Biochemist: The target is the bacterial molybdopterin synthase sulfur carrier subunit: MAHVTITAALARYTNGKTQFEYPNVATIKQLIRAFSEEFPEIKPHLEEGAAYAIDGQLFQESLLEPIQPDSEVHILPQLAGG

The starting nanobody, numbered sequentially along its chain, is: QVQLVESGGGLVQAGGSLRLSCAVSGRLDSSSIIGWFRQAPGKEREFVAGIIWELGIRYVADSAKGRFTISRDNAKNSVYLQMDSLKPEDTALYYCAAYTGDDPSYSSFVTGYDYWGQGTQVTVSS

This is the structural model for those sequences.
Amino acid sequence: MAHVTITAALARYTNGKTQFEYPNVATIKQLIRAFSEEFPEIKPHLEEGAAYAIDGQLFQESLLEPIQPDSEVHILPQLAGG
Amino acid sequence: QVQLVESGGGLVQAGGSLRLSCAVSGRLDSSSIIGWFRQAPGKEREFVAGIIWELGIRYVADSAKGRFTISRDNAKNSVYLQMDSLKPEDTALYYCAAYTGDDPSYSSFVTGYDYWGQGTQVTVSS
């Protein structure tokens, strides 16, 4: 299970939920797909306006970055404000 | 109010290593970022590396990637910049800085820092 945490700015698209678990995701691209199936309104914000931290290391644009089975993933906006 | 004190600078031969320390005092939120910047004479100040205080999420500039490592010591309220494989072009005044805004973003690592230390000099000889 990948353990996903999003910032408060993104939680407006998940009814305030900030912590999630997704089985069987091995890349950020797969994670975006699984997350967007559950919360369709978040999809554009995950695809074009987010940065991803995998196990404490921040990646700006890396859809093919690998995720380990128990990775901690944090999703942040690319830009402050708004 | 946040206060930042850098230490660990000095003179080192090319290929060598230094570890900079940033002692943090005052109030930091979980979303705060501690960043390292550097400025060589005649150049603009540039971002080197940053870490989100509570979460430990780290971002390192391309010029330092693979050579510098940022870390945090919770017990000592300190952030460290381990600098390996140093080059003469790394010669600069290194600053520790704090971003104290809410809801950090990728851009929060590189701009918008509110508090700055006095700097510690790093000189790399050939």

Structural biologist: All structures and binding effects here come from computer predictions, not laboratory measurements.

Biochemist: Take Arg58Ile/Tyr59Ile/Asp103Val/Tyr106Leu. In CDR2, Arg58 pairs its backbone with target Gly56 and Leu58, and Tyr59 rests on that leucine. In CDR3, Asp103 grazes target Ala8 and Ala9, while Tyr106 hydrogen-bonds to target Gln60 and Pro77 and lies against Gln78. What happens to recognition?

Structural biologist: Predicted recognition suffers badly, and no reliable pose emerges. Several polar groups disappear together, so I cannot single out a cause. The starting design remains the baseline.

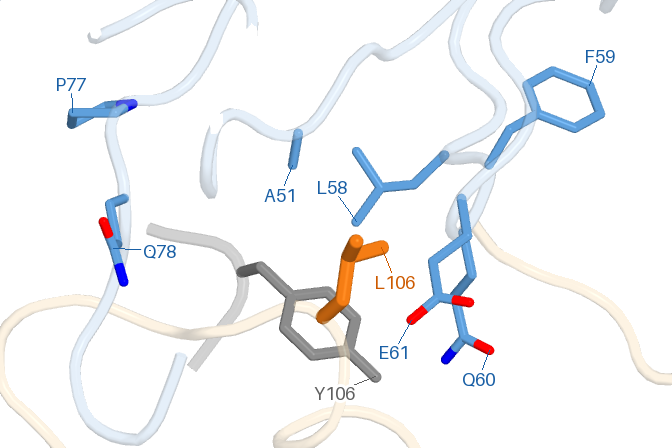
Tyr106Leu near target Leu58, Gln60 and Gln78, with the old side chain gray, the new one orange and target residues blue. Each close-up shows one of several predicted models, with close polar atoms joined by dashes; a bond that most other predictions lack is treated as absent in the text.

Biochemist: Next is Arg58Asn/Asp103Ser/Ser105Ala/Tyr106Phe. Ser105 sits against target Pro77, Leu79 and Ala80, hydrogen-bonding to the last one's backbone. How does this variant fare against the baseline?

Structural biologist: Far worse in the prediction, with its placement uncertain. Ala105 and Phe106 each lack a hydroxyl that bonded to the target, but shortening Arg58 could matter as much.

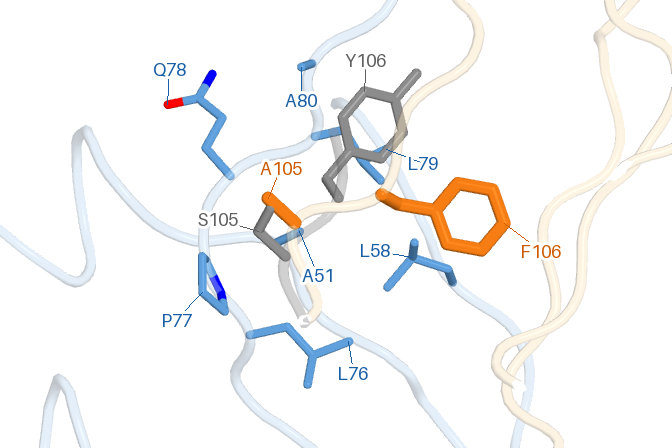
Tyr106Phe and Ser105Ala beside target Leu58 and Pro77 to Ala80.

Biochemist: Rate Tyr59Arg/Asp103Ser/Pro104Ala/Ser105Arg for affinity. Pro104 only brushes target Thr7, Leu76 and Pro77.

Structural biologist: Strongly negative, the prediction says, with no convincing complex. Two long, charged side chains arrive at largely nonpolar patches, and losing proline may loosen CDR3.

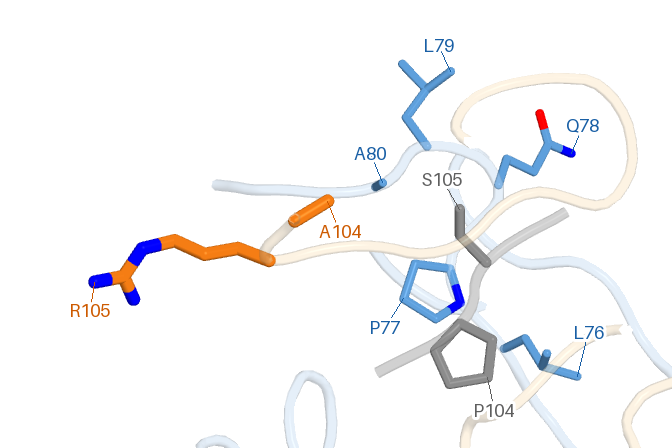
Ser105Arg and Pro104Ala overlaid on the baseline pose, by target Leu76 to Ala80.

Biochemist: Ser107 hydrogen-bonds to the backbone of target Gln78 and Ala80 and touches Leu79, while Phe109 leans on target Leu58. Is the target held less tightly after Tyr59Leu/Ser105Thr/Ser107Ile/Phe109Leu?

Structural biologist: Yes, much less tightly by prediction, and the pose is unresolved. Two aromatic rings leave target Leu58, and isoleucine cannot reproduce serine's side-chain hydrogen bond. Either could contribute.

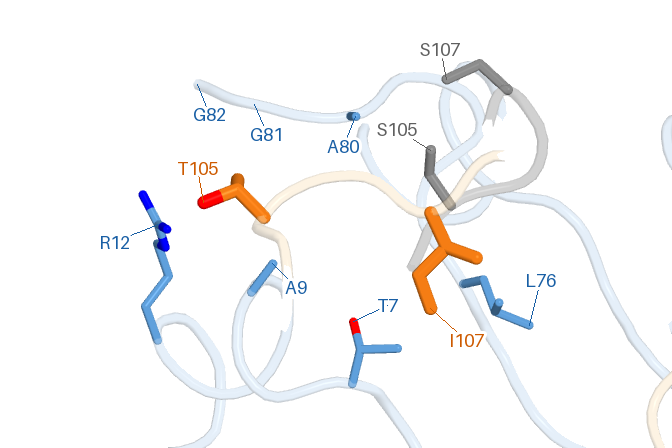
Ser107Ile and Ser105Thr overlaid on the baseline pose, near target Leu76, Ala80 and Gly81.

Biochemist: Suppose we swap in Arg58Glu/Tyr59Met/Pro104Gln/Ser105Arg, changing the CDR2 pair at target Leu58 and the CDR3 pair at target Pro77. Is that an upgrade?

Structural biologist: No, a large predicted downgrade, without a trustworthy pose. Both loops may be disturbed, CDR2 by a reversed charge and a lost ring, CDR3 by added bulk.

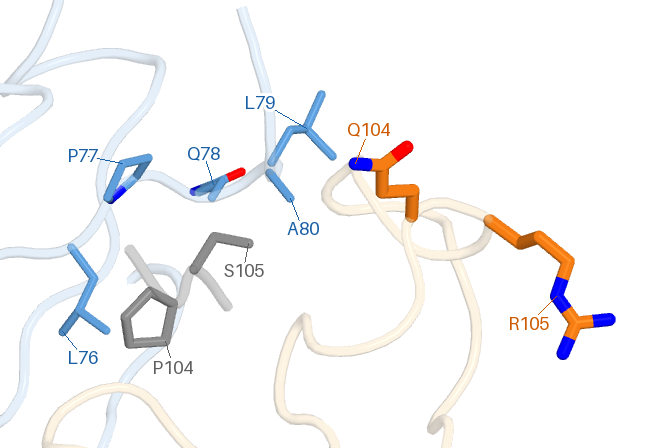
Ser105Arg and Pro104Gln overlaid on the baseline pose, alongside target Leu76 to Ala80.

Biochemist: Is Ile52Met/Asp103Asn/Ser105Tyr/Ser107Pro bad news for binding? Ile52 skims target Leu76, and both serines bond to target Ala80.

Structural biologist: Yes, very bad news computationally, and the nanobody finds no dependable position. Proline has neither a hydroxyl nor a backbone NH, so it probably disrupts the bonding at 107. Tyrosine may also crowd 105.

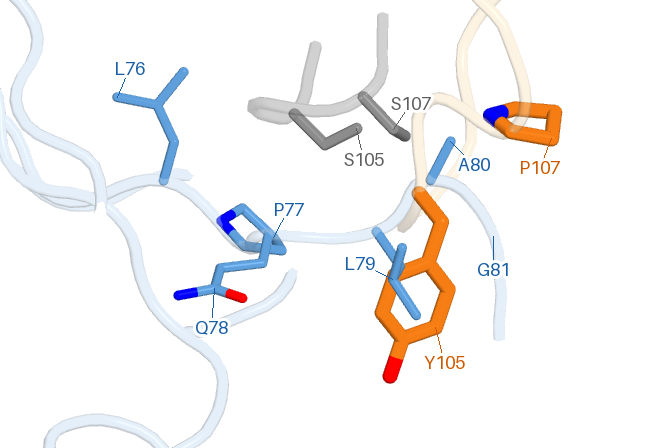
Ser105Tyr and Ser107Pro overlaid on the baseline pose, by target Leu76 to Gly81.

Biochemist: Ile57 nestles among target Ala53, Leu58 and His74, beside the backbone pairing made by Arg58. How does Ile57Tyr/Arg58Met affect recognition?

Structural biologist: It drops sharply in the model, leaving no credible pose. CDR3 is untouched, so changing CDR2 alone is enough. Tyrosine may be too large for isoleucine's niche, though the lost arginine is another candidate.

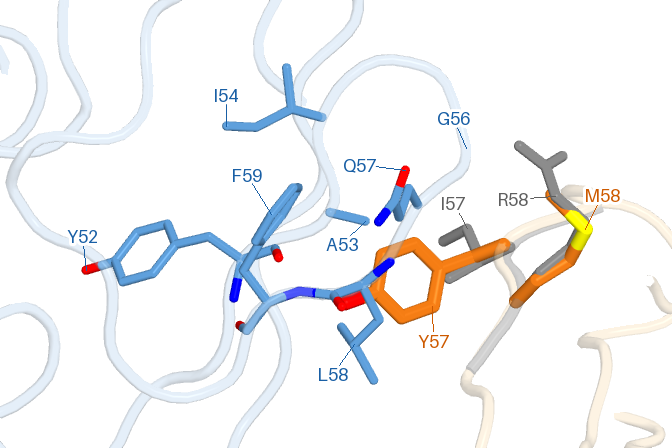
Ile57Tyr and Arg58Met overlaid on the baseline pose, facing target Ala53, Gly56 and Leu58.

Biochemist: How does Gly56Ile/Tyr59Asn/Pro104Leu/Phe109Ala compare with the baseline? The binder's Gly56 just reaches the target's Gly56, and both aromatics cover target Leu58.

Structural biologist: It is predicted to fare far worse, with no settled arrangement. Smaller side chains would leave that leucine exposed, and replacing glycine and proline could reshape both loops.

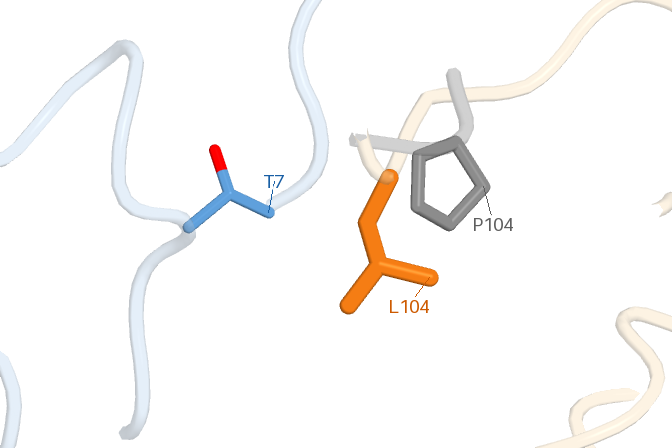
Pro104Leu near target Thr7.

Biochemist: Asp103Pro/Ser105Val changes a light contact with target Ala8 and Ala9, and the serine bonded to target Ala80. Positive, negative or null for affinity?

Structural biologist: Heavily negative, as computed, and the docking is unreliable. Consecutive prolines at 103 and 104 might distort the loop, or branched valine might not fit at 105.

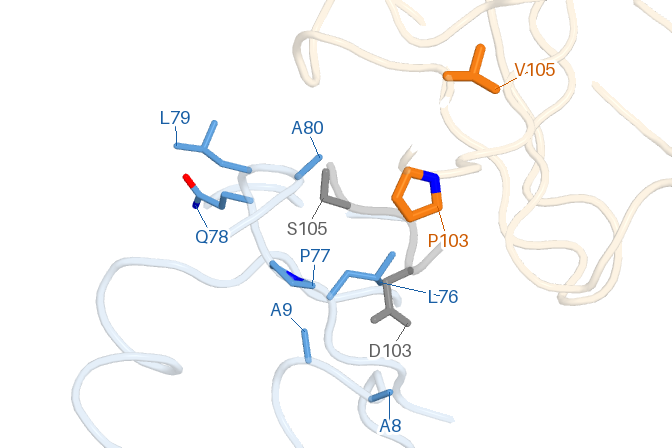
Ser105Val and Asp103Pro overlaid on the baseline pose, near target Ala8, Ala9 and Pro77 to Ala80.

Biochemist: Does Arg58Leu/Ser105Trp loosen the hold? The old residues meet target Gly56 and Leu58, and target Pro77, Leu79 and Ala80, respectively.

Structural biologist: Yes, the expected hold is much weaker, with no clear binding mode. Leucine could in principle keep the backbone pairing, but tryptophan probably needs far more room than serine leaves. Their effects aren't separated.

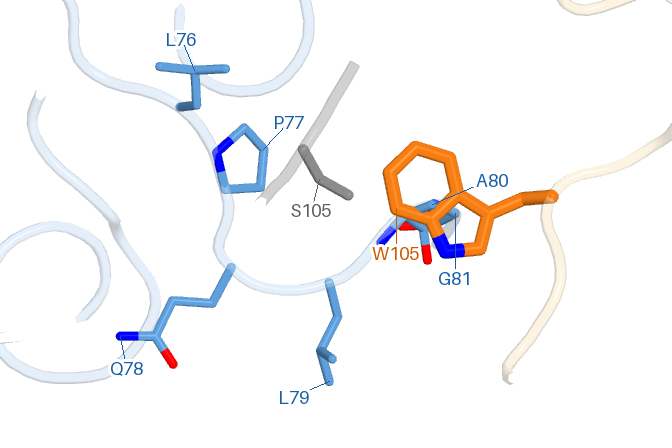
Ser105Trp overlaid on the baseline pose, against target Leu76 to Gly81.

Biochemist: Would Ile57Ser/Arg58Glu/Ser105Leu/Phe109Tyr be an upgrade? Three of the old residues contact target Leu58, and Ser105 borders target Leu79.

Structural biologist: No, the model makes it a steep downgrade and cannot place it reliably. Serine would strip nonpolar surface from 57 while leucine adds bulk at 105. The modest change at 109 cannot be judged in this company.

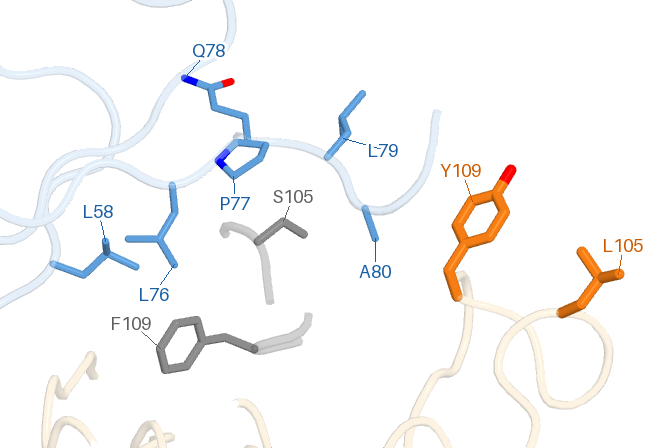
Ser105Leu and Phe109Tyr overlaid on the baseline pose, near target Leu58 and Leu76 to Ala80.

Biochemist: Ser105Val/Tyr106Val replaces neighbours that hydrogen-bond to target Ala80 and Gln60. Is that bad news?

Structural biologist: Yes, predicted binding falls a long way, and the pose is again doubtful. Valine branches right beside the backbone, so two in succession may hinder the close approach to target Pro77.

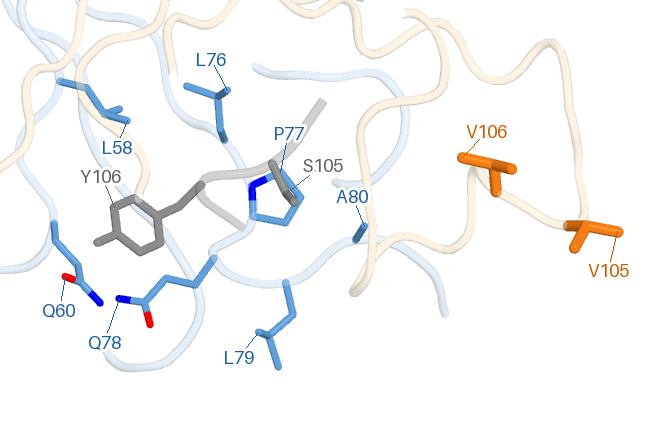
Tyr106Val and Ser105Val overlaid on the baseline pose, by target Leu58, Gln60 and Pro77 to Ala80.

Biochemist: What does Tyr106Leu/Ser108Asp do to recognition? Tyr106 contacts target Gln60, Pro77 and Gln78, whereas Ser108 hardly reaches target Ala80.

Structural biologist: Predicted recognition improves, and this becomes the baseline. Leu106 gives up the hydrogen bond to target Gln60 but still touches it and Gln78, keeps the backbone bond to Pro77, and adds contacts with Ala51 and Leu58. Asp108 stays peripheral. Better nonpolar packing is plausible, though neither substitution is isolated. Leu106 also appears in the first variant, so that loss probably reflects its companions.

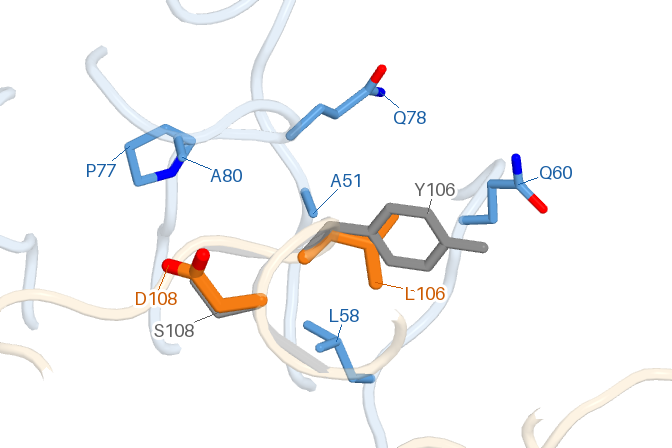
Tyr106Leu and Ser108Asp with target Ala51, Leu58, Gln60, Pro77, Gln78 and Ala80.

Biochemist: In this baseline, Asp103 touches target Ala8 and bonds to the Ala9 backbone, while Ser105 contacts target Pro77 and Leu79 and bonds to Ala80. Tyr99 and Val110 make no lasting contact. How does Tyr99Lys/Asp103Glu/Ser105Ala/Val110His fare?

Structural biologist: Better, according to the prediction, so all four substitutions carry forward. The longer Glu103 lies against target Thr7 and Ala8 and bonds to the Ala8 backbone. Ala105 loses the hydrogen bond but fits against target Pro77, Leu79 and Ala80, suggesting that smallness matters more than the hydroxyl. Lys99 and His110 make no steady contact, so any contribution from them is unexplained, and no single substitution can take the credit.

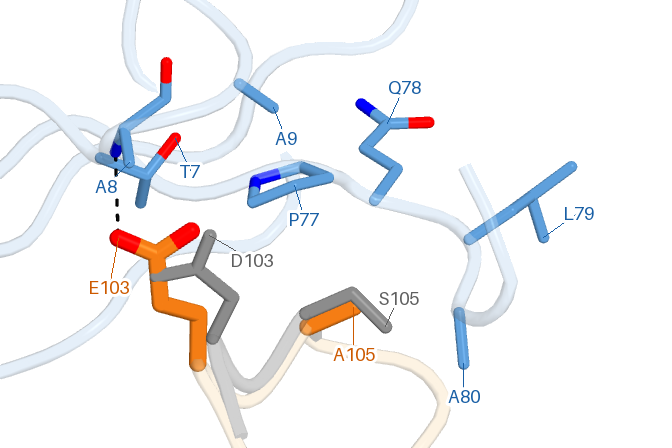
Ser105Ala and Asp103Glu with target Thr7 to Ala9 and Pro77 to Ala80.

Biochemist: Rate Gly56His/Ile57Tyr/Arg58Asn/Ala105Val. Gly56 and Ile57 keep their earlier contacts, Arg58 now also bonds to the backbone of target Asp55, and Ala105 sits against target Leu79 and its neighbours.

Structural biologist: Strongly negative for predicted affinity, with no believable pose. Three positions grow, possibly crowding the interface, and asparagine is probably too short to reach target Asp55.

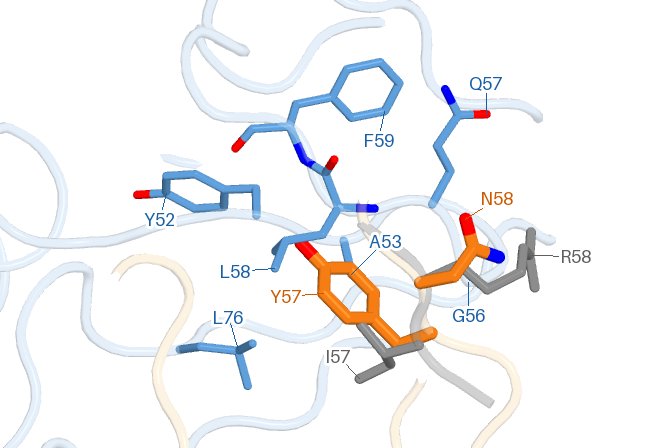
Ile57Tyr and Arg58Asn overlaid on the baseline pose, near target Ala53, Gly56 and Leu58.

Biochemist: Ile57 still meets target Ala53, Leu58 and His74, and Ser107 bonds to the backbone of target Gln78 and Ala80. Is binding less tight after Ile57Pro/Ser107Gln?

Structural biologist: Yes, far less tight in the model, which offers no firm placement. Proline may bend the strand next to Arg58's backbone pairing, and glutamine may overshoot serine's short-range bonds.

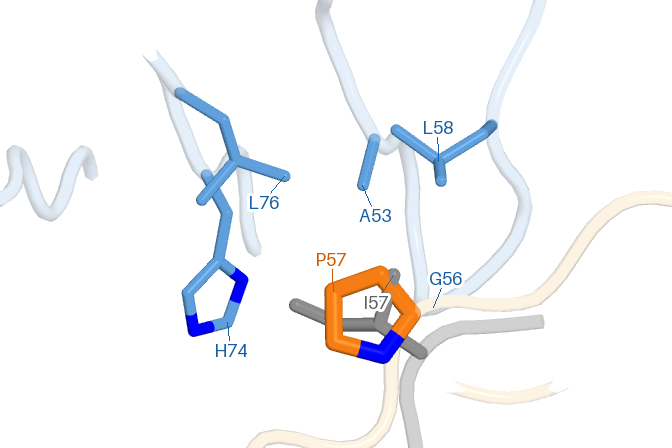
Ile57Pro among target Ala53, Leu58 and His74.

Biochemist: Consider Asp29Ser/Ala105Ser/Leu106Tyr/Asp108Ser. Asp29, in CDR1, has no steady contact. Ala105 adjoins target Pro77, Leu79 and Ala80, Leu106 reaches target Ala51, Leu58, Gln60 and Gln78, and Asp108 grazes Ala80. An upgrade?

Structural biologist: No, a large predicted downgrade, though a pose persists. Ser105 and Tyr106 regain their hydrogen bonds to target Ala80 and Gln60, while Tyr59 loses the one it makes to Gln60 in the baseline. Ser29 and Ser108 make no steady contact. The two tyrosines may compete for that glutamine. Tyr106 also reaches target Ala51 and Leu58 here, so those contacts are not unique to leucine, and the contacts don't fully explain the drop.

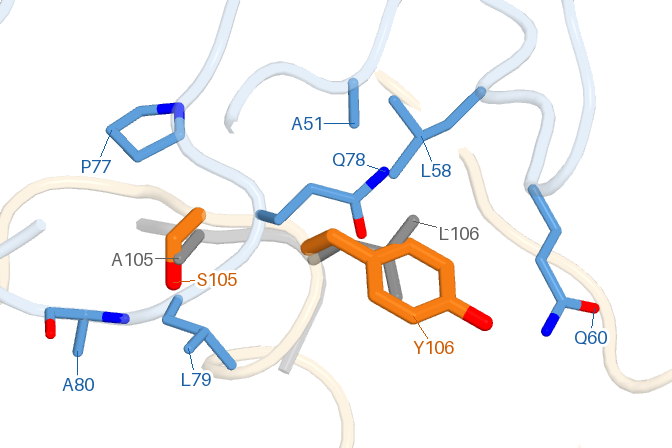
Leu106Tyr and Ala105Ser with target Ala51, Leu58, Gln60 and Pro77 to Ala80.

Biochemist: Is Ile52Phe/Tyr59His/Leu106Phe/Ser107Thr bad news? Ile52 brushes target Leu76, Tyr59 and Leu106 both meet target Leu58 and Gln60, and Ser107 bonds along target Gln78 and Ala80.

Structural biologist: Yes, the prediction is far poorer and the pose indeterminate. Histidine may fall short of target Gln60, and even threonine's extra methyl could crowd 107, but the substitutions cannot be disentangled.

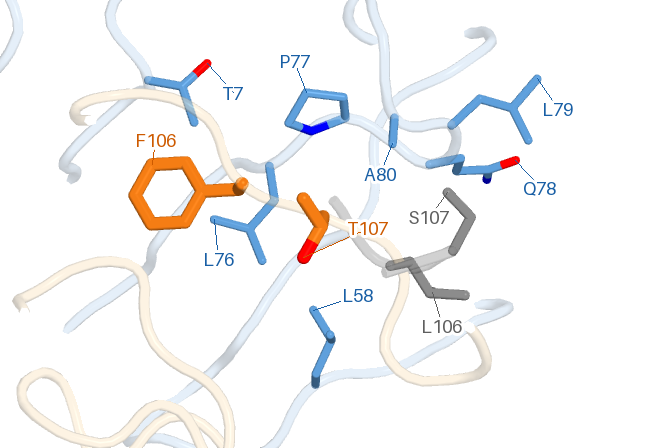
Leu106Phe and Ser107Thr overlaid on the baseline pose, by target Leu58 and Leu76 to Ala80.

Biochemist: Which design comes out best overall?

Structural biologist: The one carrying Tyr99Lys/Asp103Glu/Ser105Ala/Tyr106Leu/Ser108Asp/Val110His, which is predicted to bind far better than the start and has a confidently modelled interface: QVQLVESGGGLVQAGGSLRLSCAVSGRLDSSSIIGWFRQAPGKEREFVAGIIWELGIRYVADSAKGRFTISRDNAKNSVYLQMDSLKPEDTALYYCAAKTGDEPALSDFHTGYDYWGQGTQVTVSS

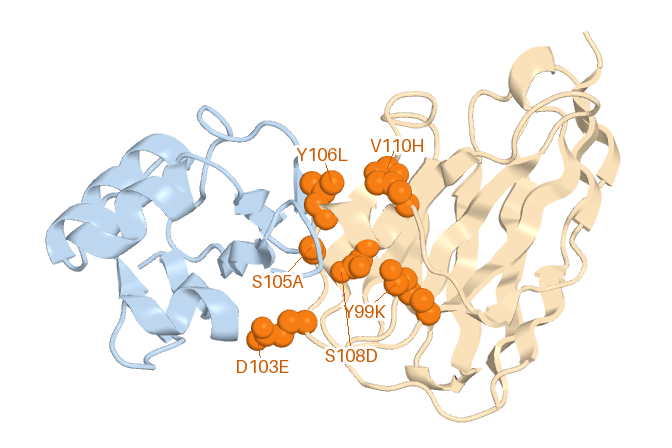
The final complex, with the target pale blue, the binder pale orange and side chains that differ from the start as orange spheres.

Biochemist: So what does this target want from a binder?

Structural biologist: The predictions favor backbone pairing at two places, with nonpolar packing around target Leu58. In CDR2, Arg58 pairs with target Gly56 and Leu58 and also bonds to Asp55. Ile57 supplies an aliphatic side chain against target Ala53, Leu58 and His74, and Tyr59 offers a ring to Leu58 and a hydrogen bond to Gln60.

In CDR3, Leu106 and Ser107 pair with the backbone of target Pro77 and Gln78. The favored pattern is a small residue at 105, a medium-sized nonpolar one at 106, a compact hydroxyl at 107 and an aromatic at 109, with Glu103 reaching target Thr7 and Ala8.

The predictions argue against anything larger than serine at 105, and against replacing Ile57, Arg58, Tyr59, Ser107 or Phe109. Every such variant loses its reliable pose, although each carries several substitutions, so the individual preferences remain inferences. Extra side-chain hydrogen bonds are not favored for their own sake, since the best design gives up those at 105 and 106 while keeping its backbone pairing intact.